A glutamine near the start of a helix, just past a glycine-rich turn, marks the binding site on the target, a PTS EIIB type-3 domain-containing protein from Clostridium. Around it lie exposed leucines, a proline and several positively charged side chains. The binder is a helical miniprotein of 94 residues.

Target sequence: MKKVLVMCKGTGQSIAFKKATLEFAEKNTLDIEWIFANENQYGEIVEKDNIDLVLISPEMLVVDAKVKKDLDLKGIKYYSAKGSDFGLRRIDTIVTAIKPLLG

Starting binder sequence: GLDEYERELREALEEARRSGNPEALAIAEAFRDGLAMARDPESRRKLEEADEEAARENPEYARRSRGRPAPPEEYLRQMSRQYLAVIRRRAAEQ

Predicted structure:
């Protein structure tokens, strides 16, 4: 099972994104464990768990460059979700984009 | 309103293009995407419905969000602050 860490801030948009993602994953029987965390939580998670990909939400703009540098140093793959894909909950589009990165 | 953010976007895009800074360009493009969603009535409605559903289903979020602006405007406000900070930093470095 692949592990995807979604970095988000607990806004209404990210709460709705989480619900839509888990519903899509269940409906389509995706072999992905979804973990949701903010910029203060992700560091411990990537050190403790074997994270296959970090999905960076548009909410992370302030810390985006810092997070990408940190993940590059750790050899962890990432994908920055397009704002419209995230906000409009285009989960199929996002999953299609990240699947090749999961190996 | 949205007209204020459109002016900020035009200024940000011009400065980002002039600077050639990849981070500034990425932020300016994110700003453009957010504004396009806010201008599109159907996209705006979907974003507002998502926020209303989140508040209805999550009491902690409902308490935290009371009195806050609509999600598209909050997104744009956050983005404009971050972009201006990046531009100022890069300008000071030149």
């Amino acid at each position: 099972m692949k592990k995807v860490l979604v970095m988000c801030k607990g806004t209404g948009q990210s709460i709705a994104f989480k619900k839509a993602t888990l519903e899509f994953a269940e409906k389509n029987t995706l072999d992905i464990e979804w973990i949701f965390a903010n910029e203060n939580q992700y560091g411990e998670i990537v050190e403790k768990d074997n994270i296959d990909l970090v999905l960076i939400s548009p909410e992370m703009l302030v810390v985006d460059a810092k997070v990408k540098k940190d993940l590059d140093l750790k050899g962890i793959k990432y994908y920055s979700a397009k704002g419209s894909d995230f906000g409009l909950r285009r989960i199929d589009t996002i999953v299609t984009a990240i699947k090749p990165l999961l190996g | 309103g949205l007209d204020e953010y459109e002016r900020e976007l035009r200024e940000a895009l011009e400065e980002a293009r002039r600077s050639g800074n990849p981070e500034a360009l990425a932020i300016a493009e994110a700003f453009r995407d957010g504004l396009a969603m806010a201008r599109d009535p159907e996209s705006r409605r979907k974003l507002e419905e998502a926020d209303e559903e989140a508040a209805r289903e999550n009491p902690e979020y409902a308490r935290r969000s009371r009195g806050r602006p609509a999600p598209p405007e909050e997104y744009l406000r956050q983005m404009s602050r971050q972009y201006l900070a990046v531009i100022r930093r890069r300008a000071a470095e030149q």

All structures here, and all verdicts on whether binding rises, falls or holds, are computed rather than measured. Each design makes substitutions in the parent sequence, meaning the best binder so far.

Serine in place of Arg64, with tryptophan in place of Gln82, underperforms the starting sequence in silico. Arg64, on binder helix 4, hydrogen-bonds to the backbone of target Gly10, whereas serine makes no lasting contact. On helix 5, glutamine lies against target Leu61 and Val62, but tryptophan keeps only Val62, and binder Tyr83 takes over from Met79 against target Leu61. Either the missing hydrogen bond or the rearranged packing could be responsible.

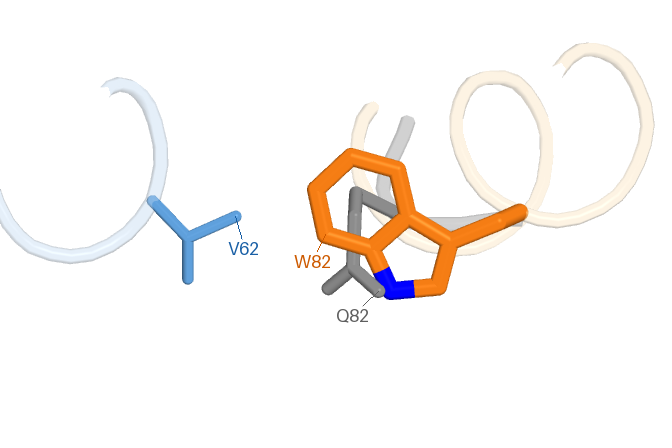
Tryptophan (orange) in place of binder Gln82 (gray) beside target Val62 (blue), with the old binder laid onto the new pose. The close-ups each come from a single predicted structure, whose polar contacts are dashed; the discussion ignores those that don't recur across predictions.

A design with serine in place of Tyr61 and histidine in place of Pro71 underperforms by a wide margin. In the parent sequence, Tyr61 on helix 4 covers target Thr11, Gly12 and Ile15 and hydrogen-bonds to the Gly12 backbone, while the loop residue Pro71 rests on target Gln13. The variant cannot be placed reliably on the target. Losing a broad ring over this turn is a plausible cause, though the proline may matter too.

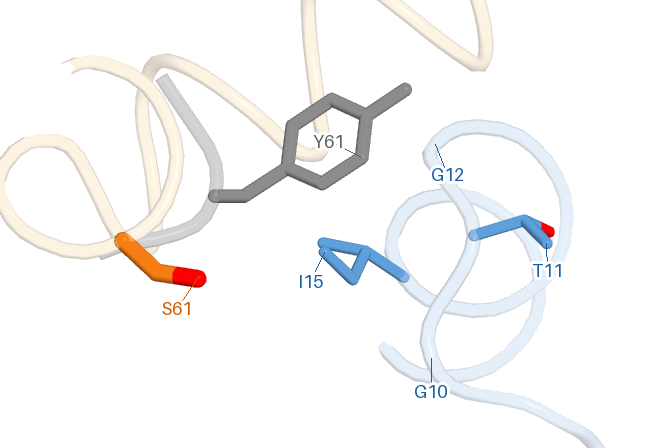
Serine in place of binder Tyr61, overlaid on the earlier pose, with target Gly10, Thr11, Gly12 and Ile15.

With isoleucine in place of Gly34 and aspartate in place of Glu57, the binder outperforms the parent sequence. Isoleucine gives helix 2 a contact with target Gly83 that glycine lacks, and the shorter acid on helix 3 retains the salt bridge to target Lys19. Binder Tyr75, Met79 and Tyr83 gain packing on target Gln13, Pro58 and Leu61 respectively, while binder Met37 and Leu47 lose some. The benefit may come from this wider resettling. Both substitutions carry forward.

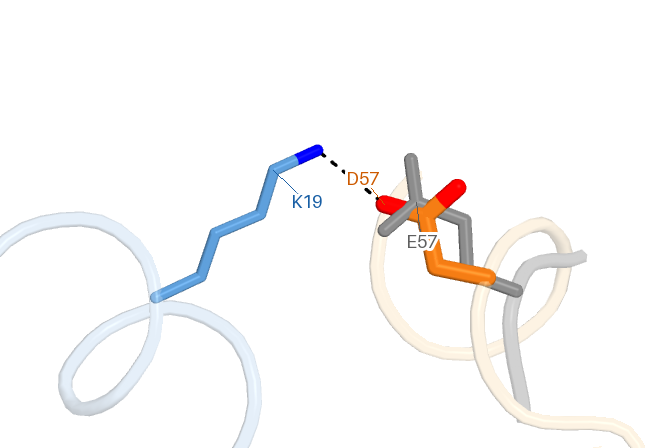
Aspartate in place of binder Glu57, beside target Lys19.

Glutamine in place of Asp33, methionine in place of Ser43 and tryptophan in place of Glu49 together underperform severely. Asp33, on binder helix 2, touches target Lys82 and hydrogen-bonds to the backbone and side chain of target Ser84; glutamine keeps none of this. On helix 3, methionine preserves the contact with target Leu88 and tryptophan adds one with target Arg89. Suspicion therefore falls on losing the aspartate, whose charge suits the exposed amides at the start of a target helix.

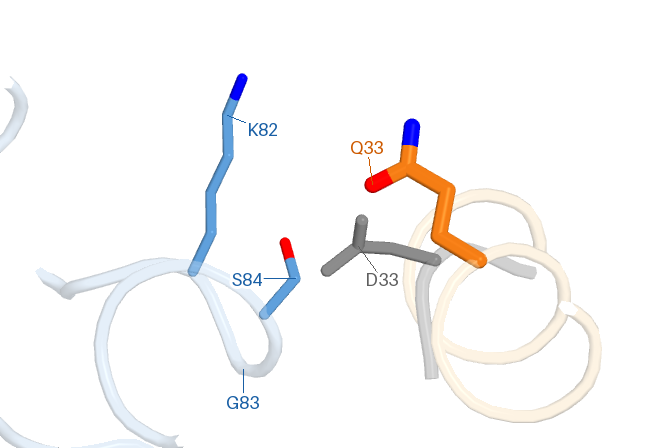
Glutamine in place of binder Asp33, with target Lys82, Gly83 and Ser84.

The next design has glutamate in place of Ser43, methionine in place of Glu49 and valine in place of Gln82, and it underperforms. Glutamate stays on target Leu88 and adds a salt bridge to target Arg90, while binder position 49 remains out of contact. Glutamine brushes target Leu61 and Val62, valine only the latter. Binder Met79 and Val86 also lose target Pro58 and Leu61 respectively, so poorer helix 5 packing may outweigh the new charge pair.

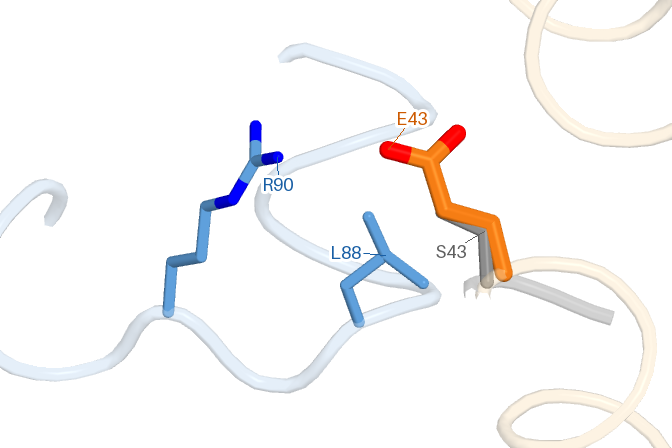
Glutamate in place of binder Ser43, with target Leu88 and Arg90.

Putting leucine in place of Lys46 and alanine in place of Leu47 makes the binder underperform badly. On helix 3, position 46 keeps its backbone hydrogen bond to target Arg89 but no longer lies against target Leu88. Binder Leu47 covers target Gly87 and bonds through its backbone to target Gln13, whereas alanine merely grazes Gln13. Both original side chains may help seat this helix, and a gained contact between binder Ile27 and target Leu61 does not compensate.

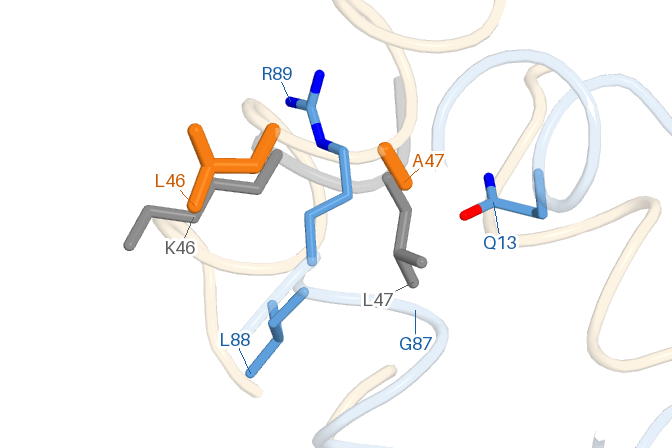
Leucine and alanine in place of binder Lys46 and Leu47, with target Gln13, Gly87, Leu88 and Arg89.

Alanine in place of Asp33, paired with arginine in place of Glu53, greatly underperforms the parent sequence. No dependable binding mode emerges. Alanine cannot supply the aspartate's hydrogen bonds to target Ser84. Glu53, on binder helix 3, forms salt bridges with target Lys19 and Arg89, so arginine there would face like charges. Either substitution could be enough to explain the result.

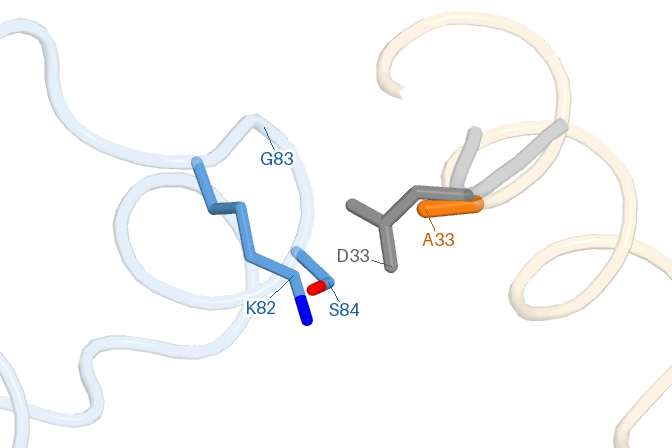
Alanine in place of binder Asp33, overlaid on the earlier pose, with target Lys82, Gly83 and Ser84.

A design carrying phenylalanine in place of Leu9 and threonine in place of Ile27 outperforms in silico. Position 9, on helix 1, has no stable target contact before or after. On helix 2, the smaller threonine settles against target Leu61, which isoleucine only skims, and a salt bridge appears between binder Arg90 and target Asp64. A small adjustment of the helical bundle could underlie these changes. Both substitutions join the parent sequence.

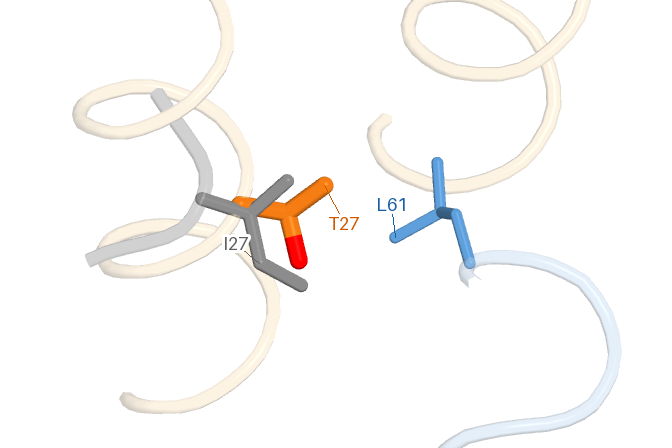
Threonine in place of binder Ile27, beside target Leu61.

With threonine in place of Leu47 and aspartate in place of Ala50, the design underperforms heavily. In the parent sequence these helix 3 residues meet the target closely, leucine at target Gln13 and Gly87 and alanine at target Arg89. The variant's position is too uncertain to assign contacts. Aspartate might seem a good partner for arginine, but burying polar groups here, or shortening the leucine, probably costs more than such pairing returns.

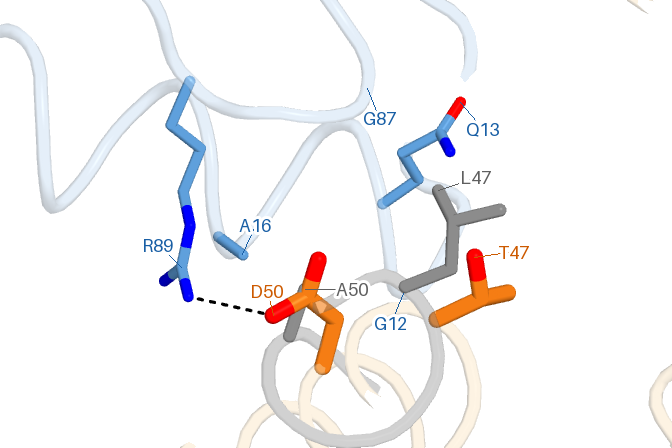
Threonine and aspartate in place of binder Leu47 and Ala50, with target Gln13, Gly87 and Arg89.

Asparagine in place of Asp51 and tryptophan in place of Tyr61 yield a design that underperforms. Position 51, on helix 3, stays in faint contact with target Gly12 and Gln13. Tryptophan still covers target Gly12 and Ile15, but loses Thr11 and hydrogen-bonds to the backbone of Gly10 instead of Gly12. Binder Arg64 loses its own bond to that Gly10, suggesting that the larger ring fits the turn less well than tyrosine.

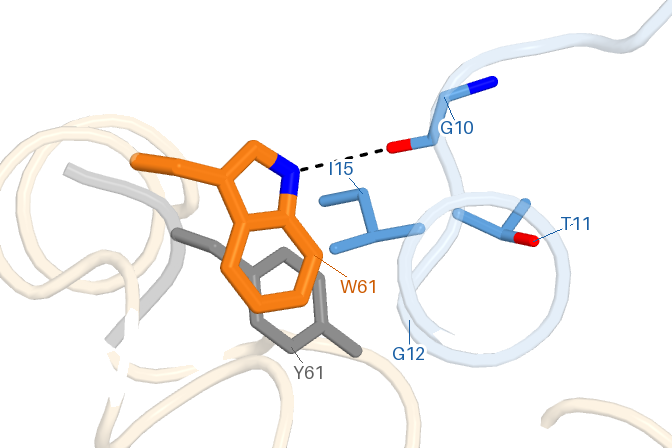
Tryptophan in place of binder Tyr61, with target Gly10, Thr11, Gly12 and Ile15.

Leucine in place of Tyr61, alongside histidine in place of Arg89, also underperforms. Leucine has no hydroxyl and sits only loosely by target Gly10, Gly12 and Ile15. Histidine, on helix 5, gives up a marginal contact with target Val62. Binder Asp51 gains a hydrogen bond to target Gln13, but binder Arg64 and Ile34 release target Gly10 and Gly83. Hydrophobicity alone seems insufficient at binder position 61.

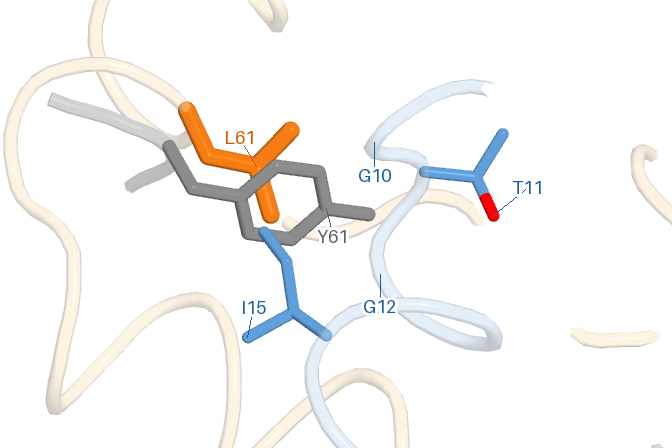
Leucine in place of binder Tyr61, with target Gly10, Thr11, Gly12 and Ile15.

Given tyrosine in place of Leu47 and glutamine in place of Ala54, the binder underperforms by a large margin. The modelled complex has no trustworthy arrangement. In the parent sequence, Leu47 lies on target Gly87, and Ala54, further along helix 3, fits against target Gly12 and Ile15. Glycines let a partner helix approach closely, so either larger side chain could force the surfaces apart.

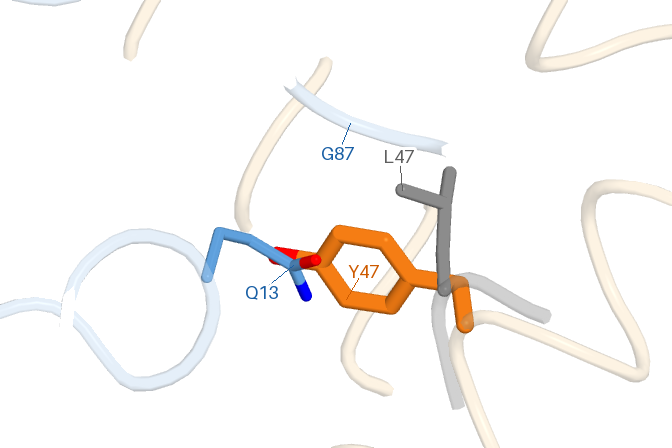
Tyrosine in place of binder Leu47, overlaid on the earlier pose, with target Gln13 and Gly87.

Lysine in place of Ala54 and phenylalanine in place of Tyr83 underperform sharply together. Again the binder finds no convincing placement. Phenylalanine retains the ring that helix 5 sets against target Leu61, whereas lysine brings length and charge where a methyl group meets target Gly12 and Ile15. Crowding at position 54 is the likelier cause, although the lost tyrosine hydroxyl is not tested separately.

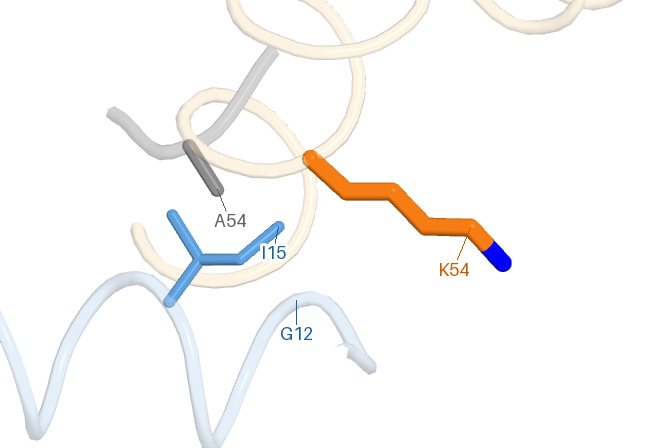
Lysine in place of binder Ala54, with target Gly12 and Ile15.

The design with arginine in place of both Met79 and Tyr83 strongly underperforms. Methionine on helix 5 rests against target Pro58 and Glu59, while its replacement only brushes target Thr11 and Glu59, forming no salt bridge. Arginine at position 83 still reaches target Leu61, but binder Ile34 loses target Gly83. Neighbouring positive charges appear ill suited to the nonpolar surface of the target's proline and leucine.

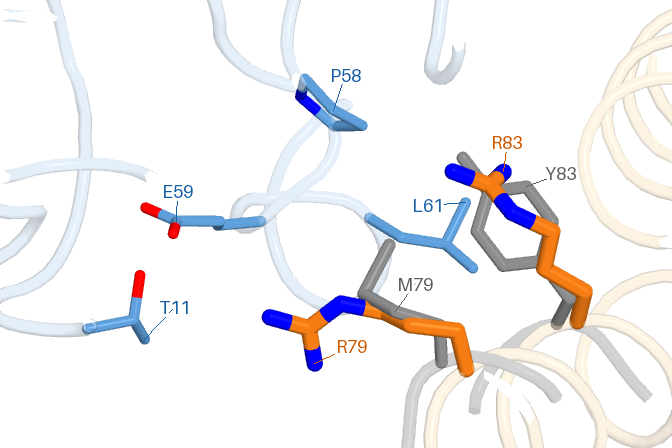
Arginines in place of binder Met79 and Tyr83, with target Thr11, Pro58, Glu59 and Leu61.

Serine in place of Asp33, threonine in place of Asp51 and valine in place of Tyr75 leave the binder far behind the parent sequence in silico. Serine hardly reaches target Ser84 and loses the aspartate's hydrogen bonds. Threonine makes firmer contact with target Gly12, but valine on helix 5 loses target Gln13. Packing on target Lys19, Pro58 and Gly83 also recedes, although binder Arg90 gains a bond to the backbone of target Leu61. The result fits an anchoring role for binder Asp33 without isolating it.

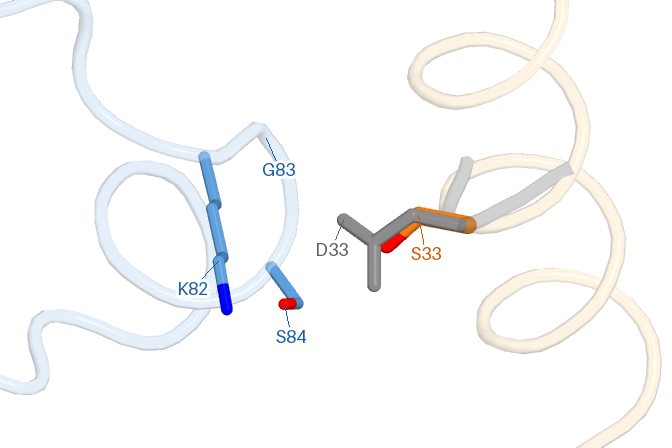
Serine in place of binder Asp33, with target Lys82, Gly83 and Ser84.

Combining tyrosine in place of Ala50, glutamate in place of Asp57 and glutamate in place of Val86 roughly matches the parent sequence. Tyrosine extends the alanine's contact with target Arg89 to target Leu88, which binder Leu47 now also meets. Position 57 keeps its salt bridge to target Lys19, and position 86 on helix 5 stays against target Leu61, while binder Ile34 loses target Gly83. The extra packing brings no clear predicted benefit, and the substitutions are not kept.

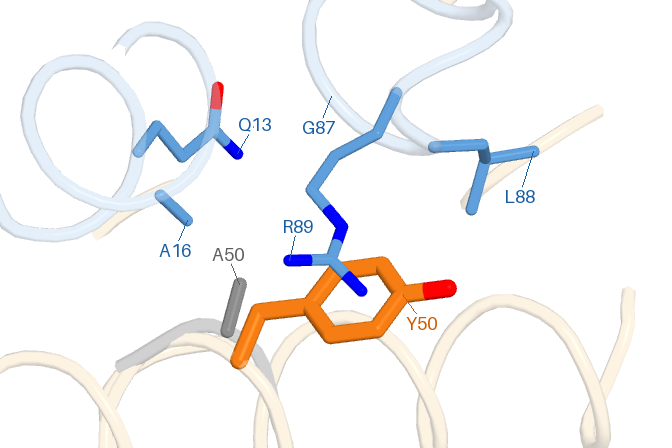
Tyrosine in place of binder Ala50, with target Gln13, Ala16, Gly87, Leu88 and Arg89.

With leucine in place of Phe31, glycine in place of Ala38 and valine in place of Ala70, the design outperforms the parent sequence. Positions 31 and 38 lie on helix 2 and position 70 in a loop, and none holds a target contact before or after. Elsewhere, binder Tyr83 gains a hydrogen bond to the backbone of target Pro58, and binder Ile34 leaves target Gly83. The effect is presumably indirect, and the contacts do not show how it arises. All three substitutions are kept.

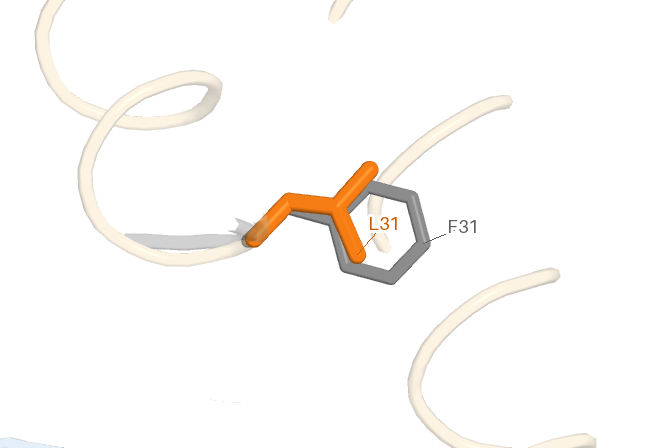
Leucine in place of binder Phe31, with no target residue near enough to draw.

This design is the best overall and far outperforms the starting sequence in silico, with a confidently predicted interface. It carries Phe9, Thr27, Leu31, Ile34, Gly38, Asp57 and Val70.

Final binder sequence: GLDEYEREFREALEEARRSGNPEALATAEALRDILAMGRDPESRRKLEEADEEAARDNPEYARRSRGRPVPPEEYLRQMSRQYLAVIRRRAAEQ

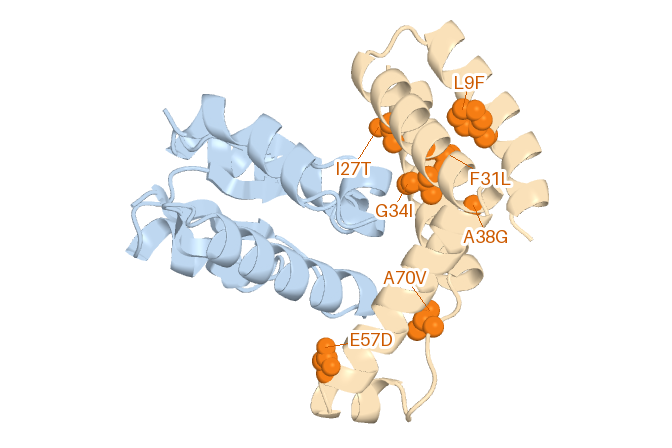
The final complex, with the target pale blue, the binder pale orange and side chains that differ from the start as orange spheres.

Because the substitutions come in groups, the preferences of single positions remain inferences. At the target's glycine-rich turn, the predictions favor tyrosine at binder position 61, combining a flat ring with a hydrogen bond, supported by binder Arg64 and a small residue at 54. They favor aspartate at binder position 33 for bonding to target Ser84, and binder Lys46 and Leu47 against target Gln13 and the stretch from Gly87 to Arg89. Acids at binder positions 53 and 57 complement target Lys19, with the former also reaching target Arg89. Around target Pro58, Glu59 and Leu61, the preferred surface is uncharged, built from binder Thr27, Tyr75, Met79 and Tyr83.

The predictions disfavor designs that replace binder Asp33, Leu47 or Tyr61, enlarge Ala54, reverse the charge of Glu53 or put arginines at 79 and 83. There appears to be more latitude in the length of the acid at 57, at position 86, and away from the interface, where substitutions may improve how the existing contacts settle onto the target.